The target is the UPF0102 protein E6G45_07550 from Actinomycetota.

Target sequence: MSAKKKQPPGSPPSRASTRAIGSRAERRVLWHYRLRGYRILGANVWIGGYELDLVVRRGGTLVFCEVKAKGGRDRGDPLEMVSPEKQRRLRRAAEAWLAANLEHAGLDVRFDVLALREGRLERVPL

Starting nanobody, numbered sequentially along the chain: QVQLQESGGGLVQAGGSLRLSCAASGNILSNNFAGWYRQAPGKEREFVAAILSTGGPVYADSVKGRFTISRDNAKNTVYLQMNSLKPEDTAVYYCASILRGYWGQGTQVTVSS

Modelled complex:
């Protein structure tokens, strides 16, 4: 069994699952949304071979959020554009998630990429 | 400007059939997550059917076995074949490119008993 909430660190799950929130960046982004009234619908969700870091909802808005973190001090530009390949994978994961969670279909969908840089959250353009 | 245009709505007797079409002026339906929603008077808009970017269909339980979604990628068009229609299917039907955030103006479907 390689896909459960108690999976070893660094091992991808072999099936759809939710991994426990573990990183400092992930916890900061989680609280960013909670403080703004969003409900957390999923965290570290693997579905159909894709990973969604965070799925949150407030009213009629559904957000798929990717969390970027760099070890220690950021070694790259956190505002660097998300690659076309990453954007395609994000769309596919969101699509698979919605197909499995139809009660949230029909909402306004937003994609966020948030980076933790020197203790501050910054939005990465898509 | 990219737009979605629904057609094929109308008045039909219970037990009848209609086929809805949705055409896009830009490439937002072919190989995209697209679908149909409906809204009856006094009710919230609800999901009806969608077709995945890879071609697989998804249906609301209320329409499974009666409705069929399909897509013609060459024509950038999505279809909804509605069979065994019931008065409860009466609504305005909207086409959407779901992750792209484009919505059509809607087409009225009225099923009389």
């Amino acid at each position: 069994m390689s896909a459960k909430k108690k999976q070893p660190p660094g091992s991808p799950p072999s099936r759809a699952s939710t991994r426990a929130i573990g990183s400092r960046a992930e916890r900061r982004v989680l609280w960013h949304y909670r403080l703004r009234g969003y409900r957390i619908l999923g965290a570290n969700v693997w579905i159909g071979g894709y990973e969604l870091d965070l799925v949150v909802r407030r009213g009629g808005t559904l957000v798929f959020c990717e969390v970027k973190a760099k070890g220690g001090r950021d070694r790259g530009d956190p505002l660097e554009m998300v690659s076309p390949e990453k954007q395609r994978r994000l769309r596919r994961a969101a699509e698979a998630w919605l197909a499995a969670n139809l009660e949230h279909a029909g909402l306004d969908v937003r994609f966020d990429v948030l980076a933790l840089r020197e203790g501050r959250l910054e939005r990465v353009p898509l | 400007q990219v737009q979605l245009q629904e057609s094929g709505g109308g008045l039909v007797q219970a037990g009848g059939s209609l086929r809805l079409s949705c055409a896009a002026s830009g490439n937002i339906l072919s190989n995209n997550f697209a679908g149909w929603y409906r809204q009856a008077p006094g009710k919230e808009r609800e999901f009806v059917a969608a077709i995945l970017s890879t071609g697989g269909p998804v249906y609301a339980d209320s329409v499974k076995g009666r409705f069929t979604i399909s897509r013609d990628n060459a024509k950038n068009t999505v279809y909804l074949q509605m069979n065994s229609l019931k008065p409860e299917d009466t609504a305005v039907y909207y086409c959407a490119s779901i992750l792209r955030g484009y919505w059509g103006q809607g087409t009225q479907v009225t099923v009389s008993s």

All structures here are models, and every effect on binding is a prediction drawn from them, not a measurement.

## V58→W

Each mutant is compared with the parent sequence, the best design up to that point, which is initially the starting nanobody. V58, in the binder's CDR2, rests against the target's helical residue L102. With V58→W, predicted binding is reduced. The tryptophan keeps that contact and also reaches target A99, so the site may accommodate a large, rigid ring only at some cost. Valine stays.

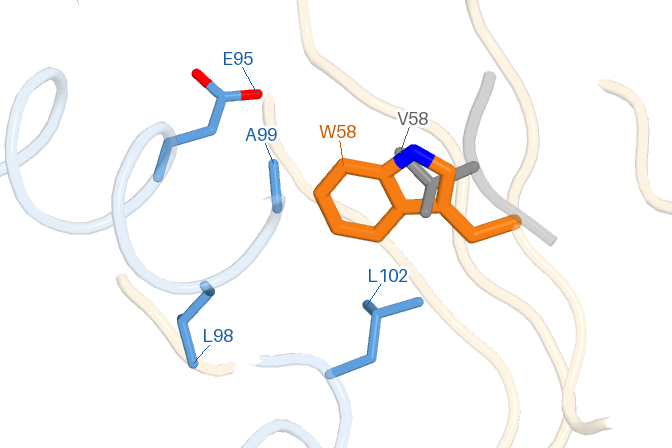
V58→W near target E95, L98, A99 and L102, with the old side chain in gray, the new one in orange and target residues in blue. Throughout, dashed lines are the polar contacts of just the one model drawn; the discussion ignores those that don't recur across predictions.

## F33→I

In CDR1, the binder's F33 lies against E95 and L98 of the target helix. Substituting isoleucine causes a large predicted loss, and the mutant has no reliable docked position. Hydrophobicity alone is evidently not enough; branching at the β-carbon, next to the backbone, may fit poorly here.

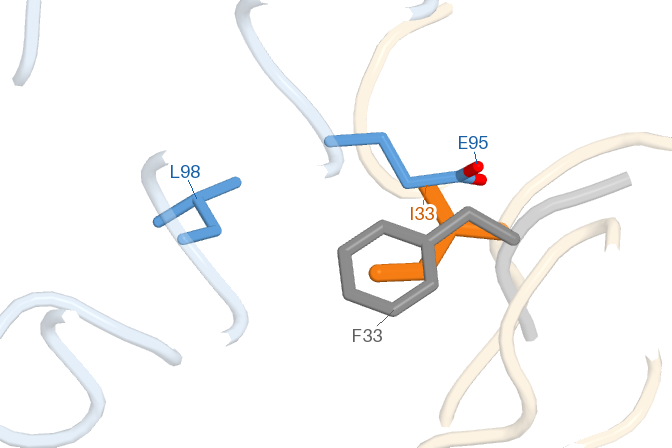
F33→I with target E95 and L98.

## F33→N

This mutant puts a small amide in place of the same ring over target E95 and L98. Predicted affinity decreases sharply, and again the complex cannot be modeled with confidence. Asparagine is probably too short and polar to cover this surface. F33 is retained.

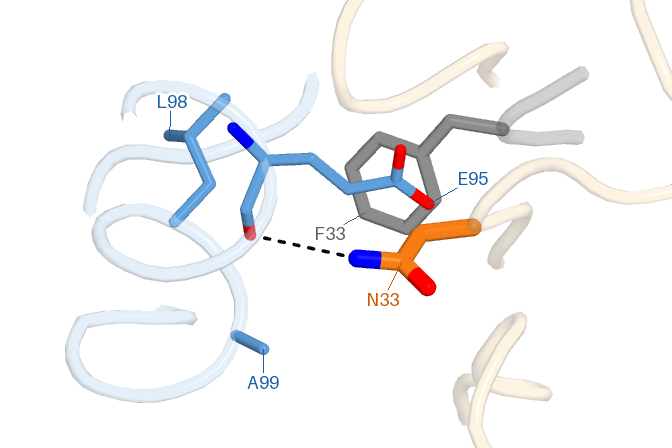
F33→N with target E95, L98 and A99.

## F33→M and V58→M

Methionine replaces both binder F33, which touches target E95 and L98, and V58, which touches L102. Predicted binding is essentially unchanged. M33 preserves the ring's contacts, while M58 keeps L102 and adds A99. Flexible nonpolar chains seem able to adapt to these sites, although opposing effects could be canceling. Neither substitution is carried forward.

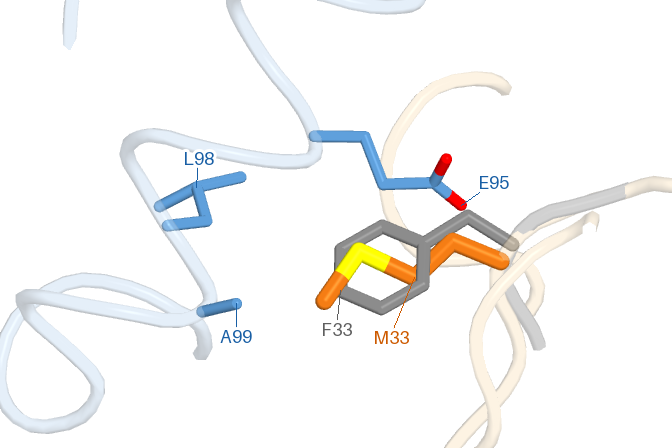
F33→M with target E95, L98 and A99.

## L99→K

The binder's CDR3 residue L99 sits against target R91 and E95 in the helix and V109 in a strand. When it becomes lysine, computed binding goes down. The nanobody adopts a different pose, in which K99 makes a backbone-to-backbone hydrogen bond with target G106. A charged group is likely a poor replacement for leucine between helix and strand, and L99 stays.

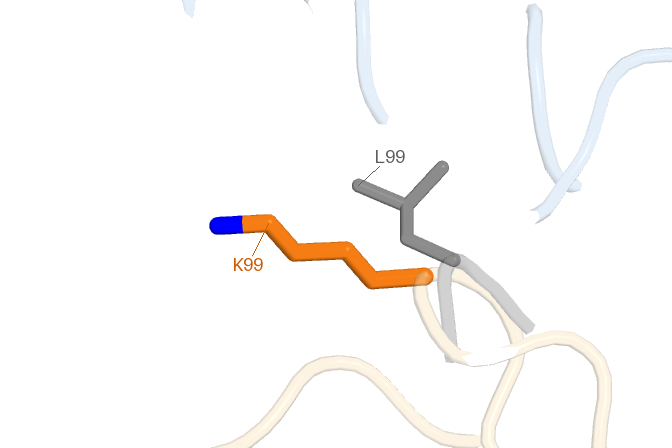
L99→K, with the old binder laid onto the new pose and no target residue close enough to be drawn.

## L52→Y and T54→N

Both substitutions fall in CDR2, where L52 leans on target E95 and T54 only grazes R92 and E95. Predicted binding is much weaker, and no dependable pose emerges. Tyrosine may crowd the helix, but its effect cannot be separated from that of the asparagine. The parent sequence stands.

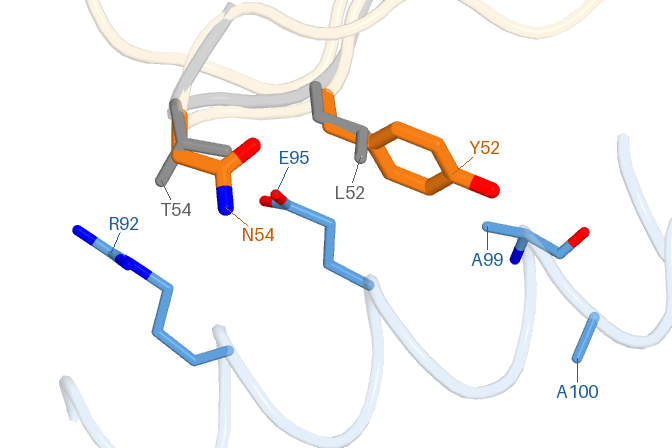
L52→Y and T54→N laid onto the earlier design's pose, with target R92, E95, A99 and A100.

## S53→H

Binder S53, also in CDR2, hydrogen-bonds to target E95 through both its backbone and its hydroxyl. Histidine here brings a large predicted loss and leaves the binding mode uncertain. An imidazole can donate a hydrogen bond, but probably not from where the small hydroxyl sits.

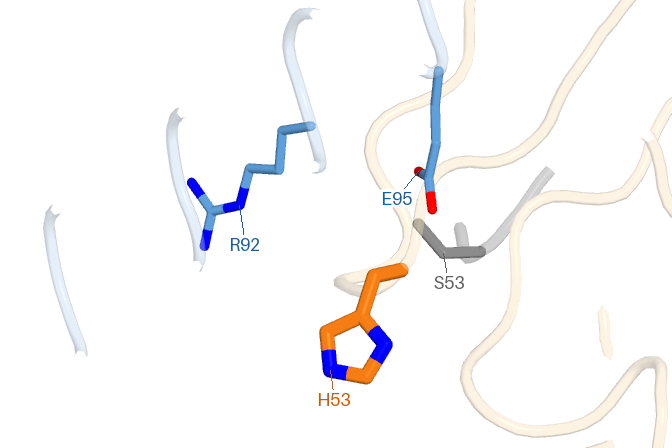
S53→H with target R92 and E95.

## S53→G

Glycine removes the side chain from the serine that holds target E95. Predicted affinity decreases. The backbone hydrogen bond survives, and binder L52 gains contact with target A99, but this apparently does not make up for the missing hydroxyl.

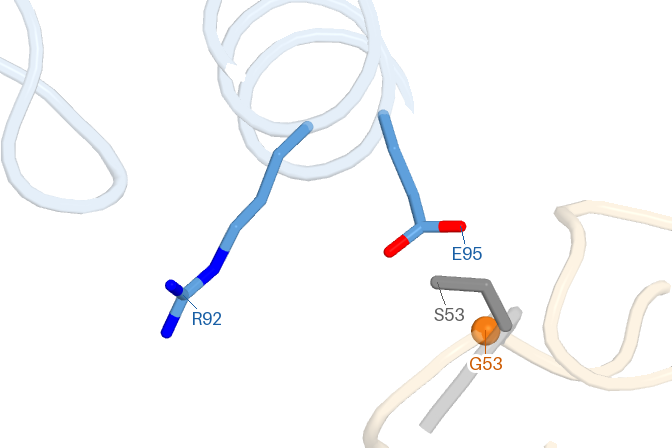
S53→G with target R92 and E95.

## S53→A

Alanine keeps the β-carbon of binder S53 but lacks the hydroxyl that bonds to target E95. Computed binding goes down steeply, with no trustworthy model of the complex. This again suggests that the hydroxyl matters, though the contacts do not explain why alanine fares worse than glycine. Serine is kept.

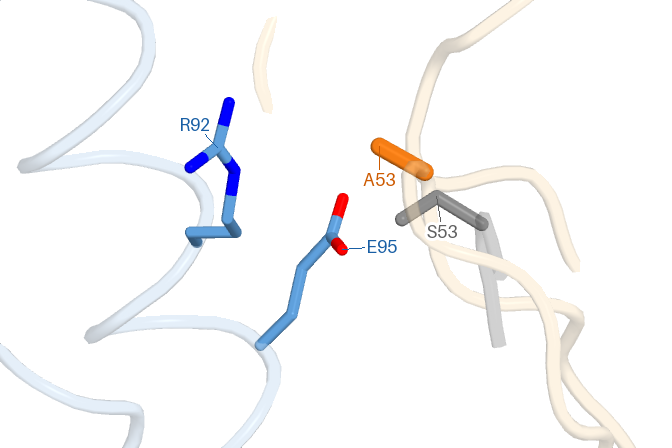
S53→A with target R92 and E95.

## L52→V

This substitution shortens the binder leucine lying against target E95 and moves its branch toward the backbone. Predicted binding is greatly reduced, and the nanobody finds no well-supported position. Valine may lack the reach or shape to meet the helix, and it is not adopted.

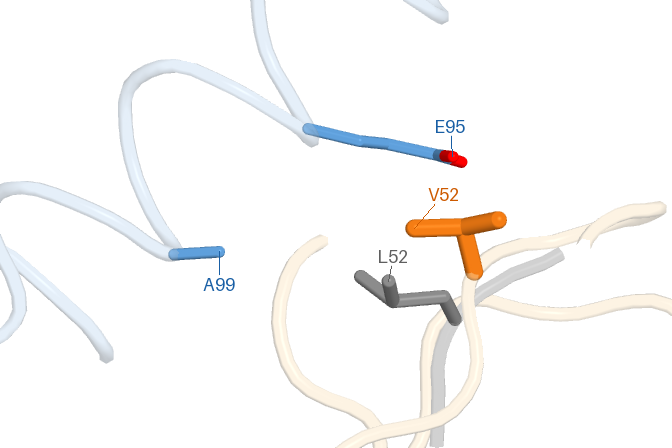
L52→V with target E95 and A99.

## L52→N and S53→L

Binder L52 gives target E95 a nonpolar contact and S53 gives it hydrogen bonds; this mutant reverses their polarity. The result is a large predicted loss, without a credible docked structure. Either substitution could be responsible, since each removes a way of engaging the glutamate. The parent sequence remains the starting nanobody.

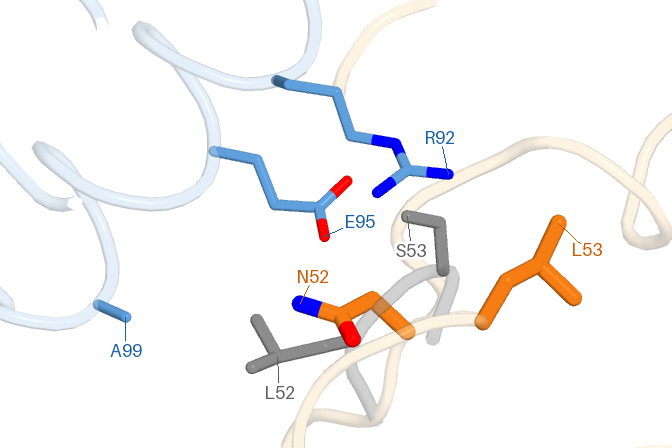
L52→N and S53→L laid onto the earlier design's pose, with target R92, E95 and A99.

## I98→P

The binder's I98, in CDR3, has no persistent contact with the target. With proline in its place, predicted binding is improved. P98 itself only brushes target V109, but the adjacent binder L99 now meets target L98. Proline restricts the backbone and may hold the loop in a shape that presents L99 better. This mutant becomes the parent sequence.

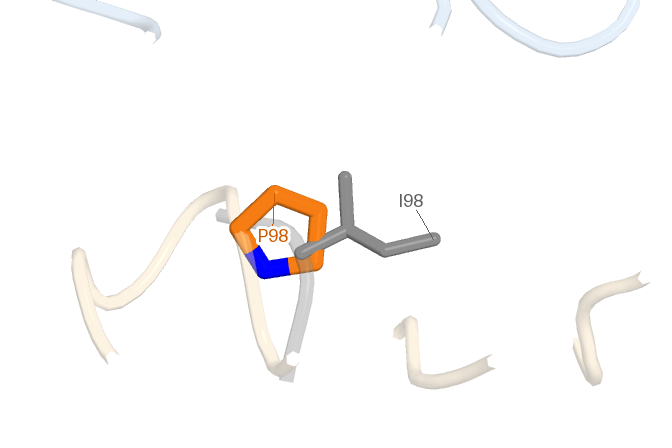
I98→P, with no target residue close enough to be drawn.

## F33→L

Leucine now replaces the CDR1 phenylalanine that covers target E95 and L98. Predicted affinity increases. L33 loses the L98 contact, but lies against E95 and forms a backbone hydrogen bond to it. Like phenylalanine and methionine, and unlike isoleucine, leucine is nonpolar without a β-branch, and its compact shape may let the loop settle more comfortably. The substitution joins P98 in the parent sequence.

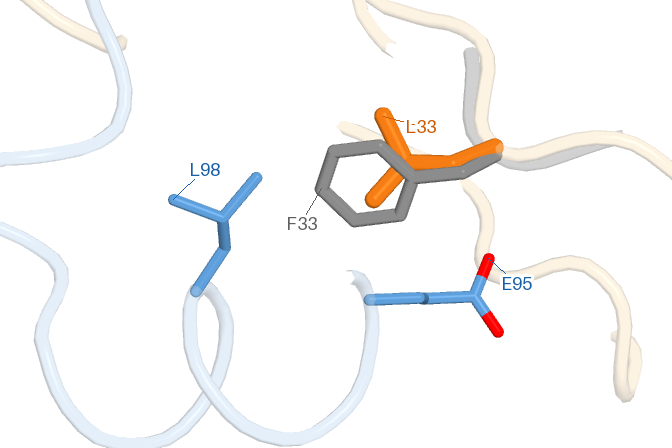
F33→L with target E95 and L98.

## L33→K

This mutant places a positive charge at binder position 33, where leucine contacts and hydrogen-bonds to the acidic target E95. Predicted binding is far weaker. The lysine makes only glancing contact with E95 and forms no salt bridge. The position seems to need nonpolar cover for the glutamate's methylene groups more than an opposite charge, so L33 stays.

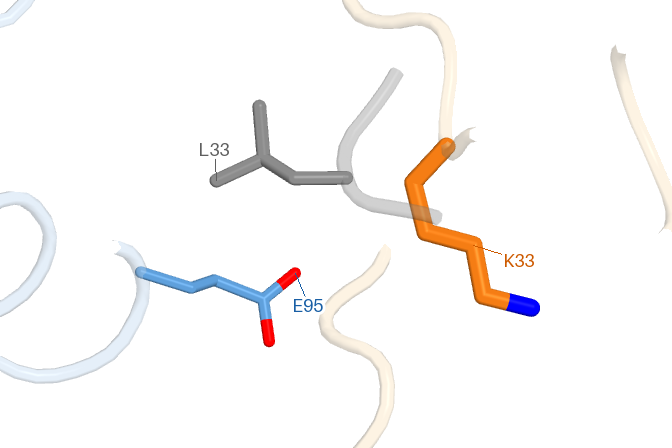
L33→K with target E95.

## L52→I

The binder leucine beside target E95 is exchanged for its isomer. Computed binding goes down. I52 still touches E95, so the contacts alone do not explain the loss. Taken with the valine mutant, it suggests that a β-branch suits this position poorly. Leucine is retained.

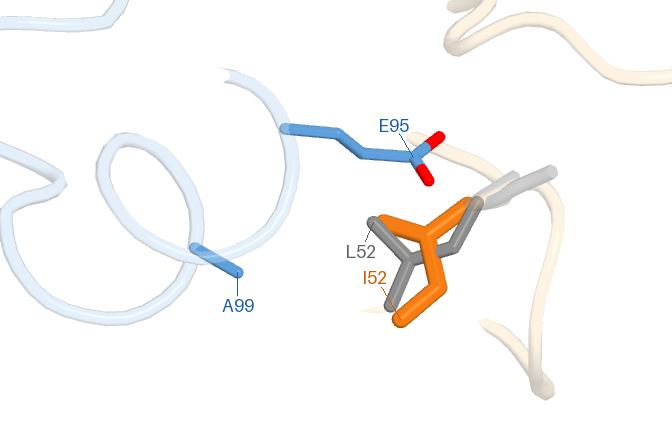
L52→I with target E95 and A99.

## P57→L and R100→L

Binder P57, in CDR2, makes no lasting target contact, while R100, in CDR3, lies against target R91, bringing positive charges together. Changing both to leucine gives a predicted gain. L100 keeps the R91 contact without the like charge, L57 still has no steady partner, and binder L52 gains contact with target A99. Relief of repulsion is a plausible cause, but neither substitution is tested alone. Both enter the parent sequence.

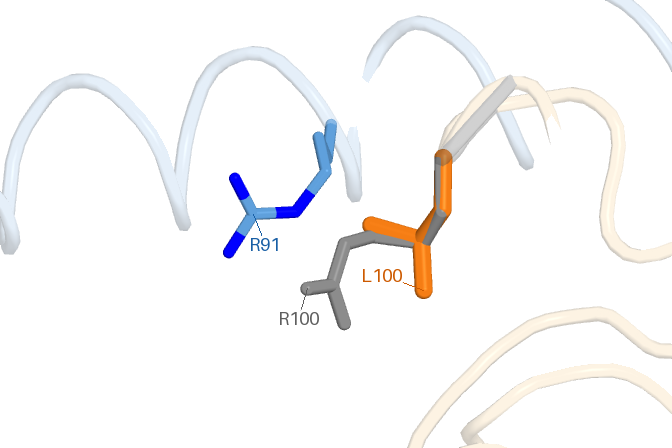
R100→L with target R91.

## L33→S and L52→P

In the parent sequence, binder L33 rests on target E95, and L52 on E95 and A99. Replacing them with serine and proline reduces predicted binding sharply. Both new residues touch E95, and S33 hydrogen-bonds to it, but P52 does not reach A99. Lost nonpolar cover, or distortion of CDR2 by proline, may outweigh the hydrogen bond. Both leucines stay.

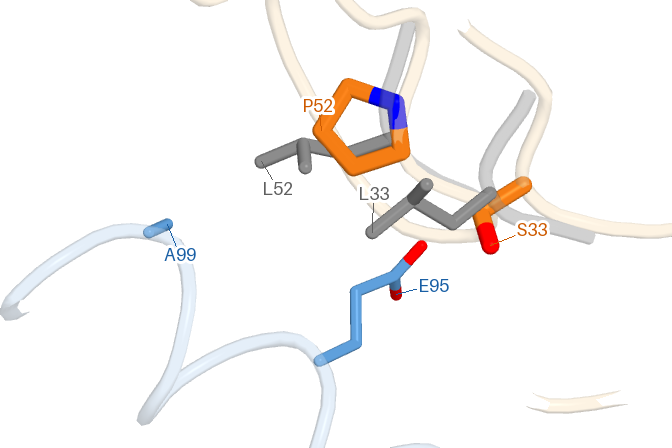
L52→P and L33→S with target E95 and A99.

## S53→E

Glutamate replaces the binder serine whose backbone and hydroxyl bond to target E95. Predicted affinity decreases greatly. Those hydrogen bonds disappear, E53 sits close to the like-charged E95, and binder L100 loses contact with target R91. Repulsion probably compounds the loss of the hydroxyl, and the parent sequence is kept.

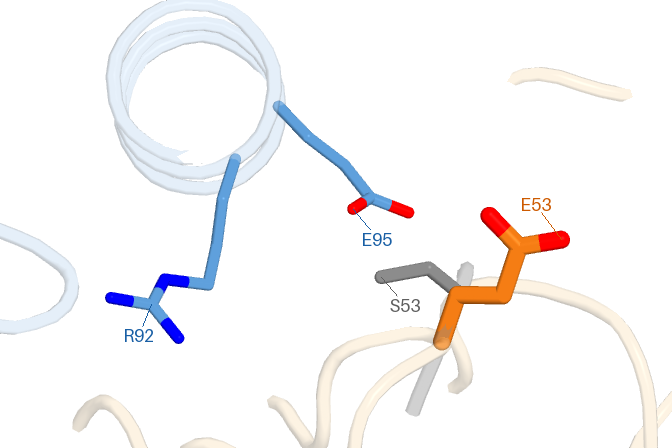
S53→E with target R92 and E95.

## The final design

The best design overall carries F33→L, P57→L, I98→P and R100→L. Its predicted binding is much stronger than that of the starting nanobody, and its interface is modeled with confidence.

Final sequence: QVQLQESGGGLVQAGGSLRLSCAASGNILSNNLAGWYRQAPGKEREFVAAILSTGGLVYADSVKGRFTISRDNAKNTVYLQMNSLKPEDTAVYYCASPLLGYWGQGTQVTVSS

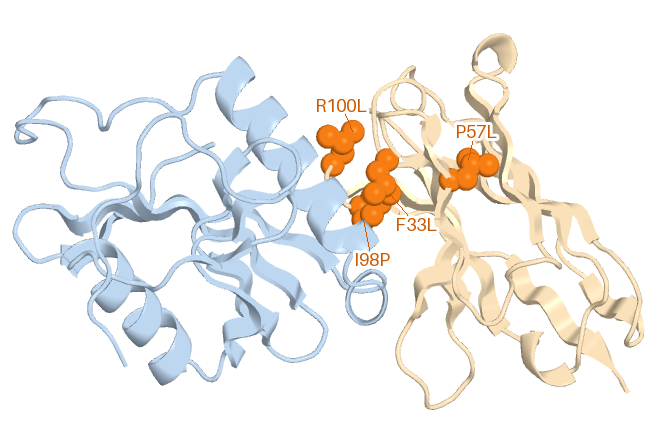
The whole final complex, with the target in pale blue, the binder in pale orange and side chains that differ from the start as orange spheres.

The predictions favor a binder that surrounds the target's E95 with nonpolar side chains while offering it hydrogen bonds from a small polar residue. Binder S53 supplies those bonds, and no replacement tried matches it. Leucine is the preferred side chain at binder positions 33 and 52, with L33 against E95 and L52 spanning E95 and A99. Farther along the helix, V58 suffices for target L102.

In CDR3, the models favor leucine at binder position 99, where it contacts target A94, E95, L98, V109 and F111, with proline just before it. An uncharged L100 appears to suit target R91, although it arrives together with L57.

The binder's framework, never varied here, completes the modeled interface. Y37 and F47 lay aromatic rings over the target's L102, A105 and G106 region. E44 forms a salt bridge with target R57, and R45 forms one with D108 while hydrogen-bonding to the G106 backbone.

The predictions disfavor β-branched residues at binder positions 33 and 52, short polar residues at 33, lysine at 33 or 99, tryptophan at 58, and loss of the serine at 53. Like charges facing target E95, and probably R91, are also best avoided.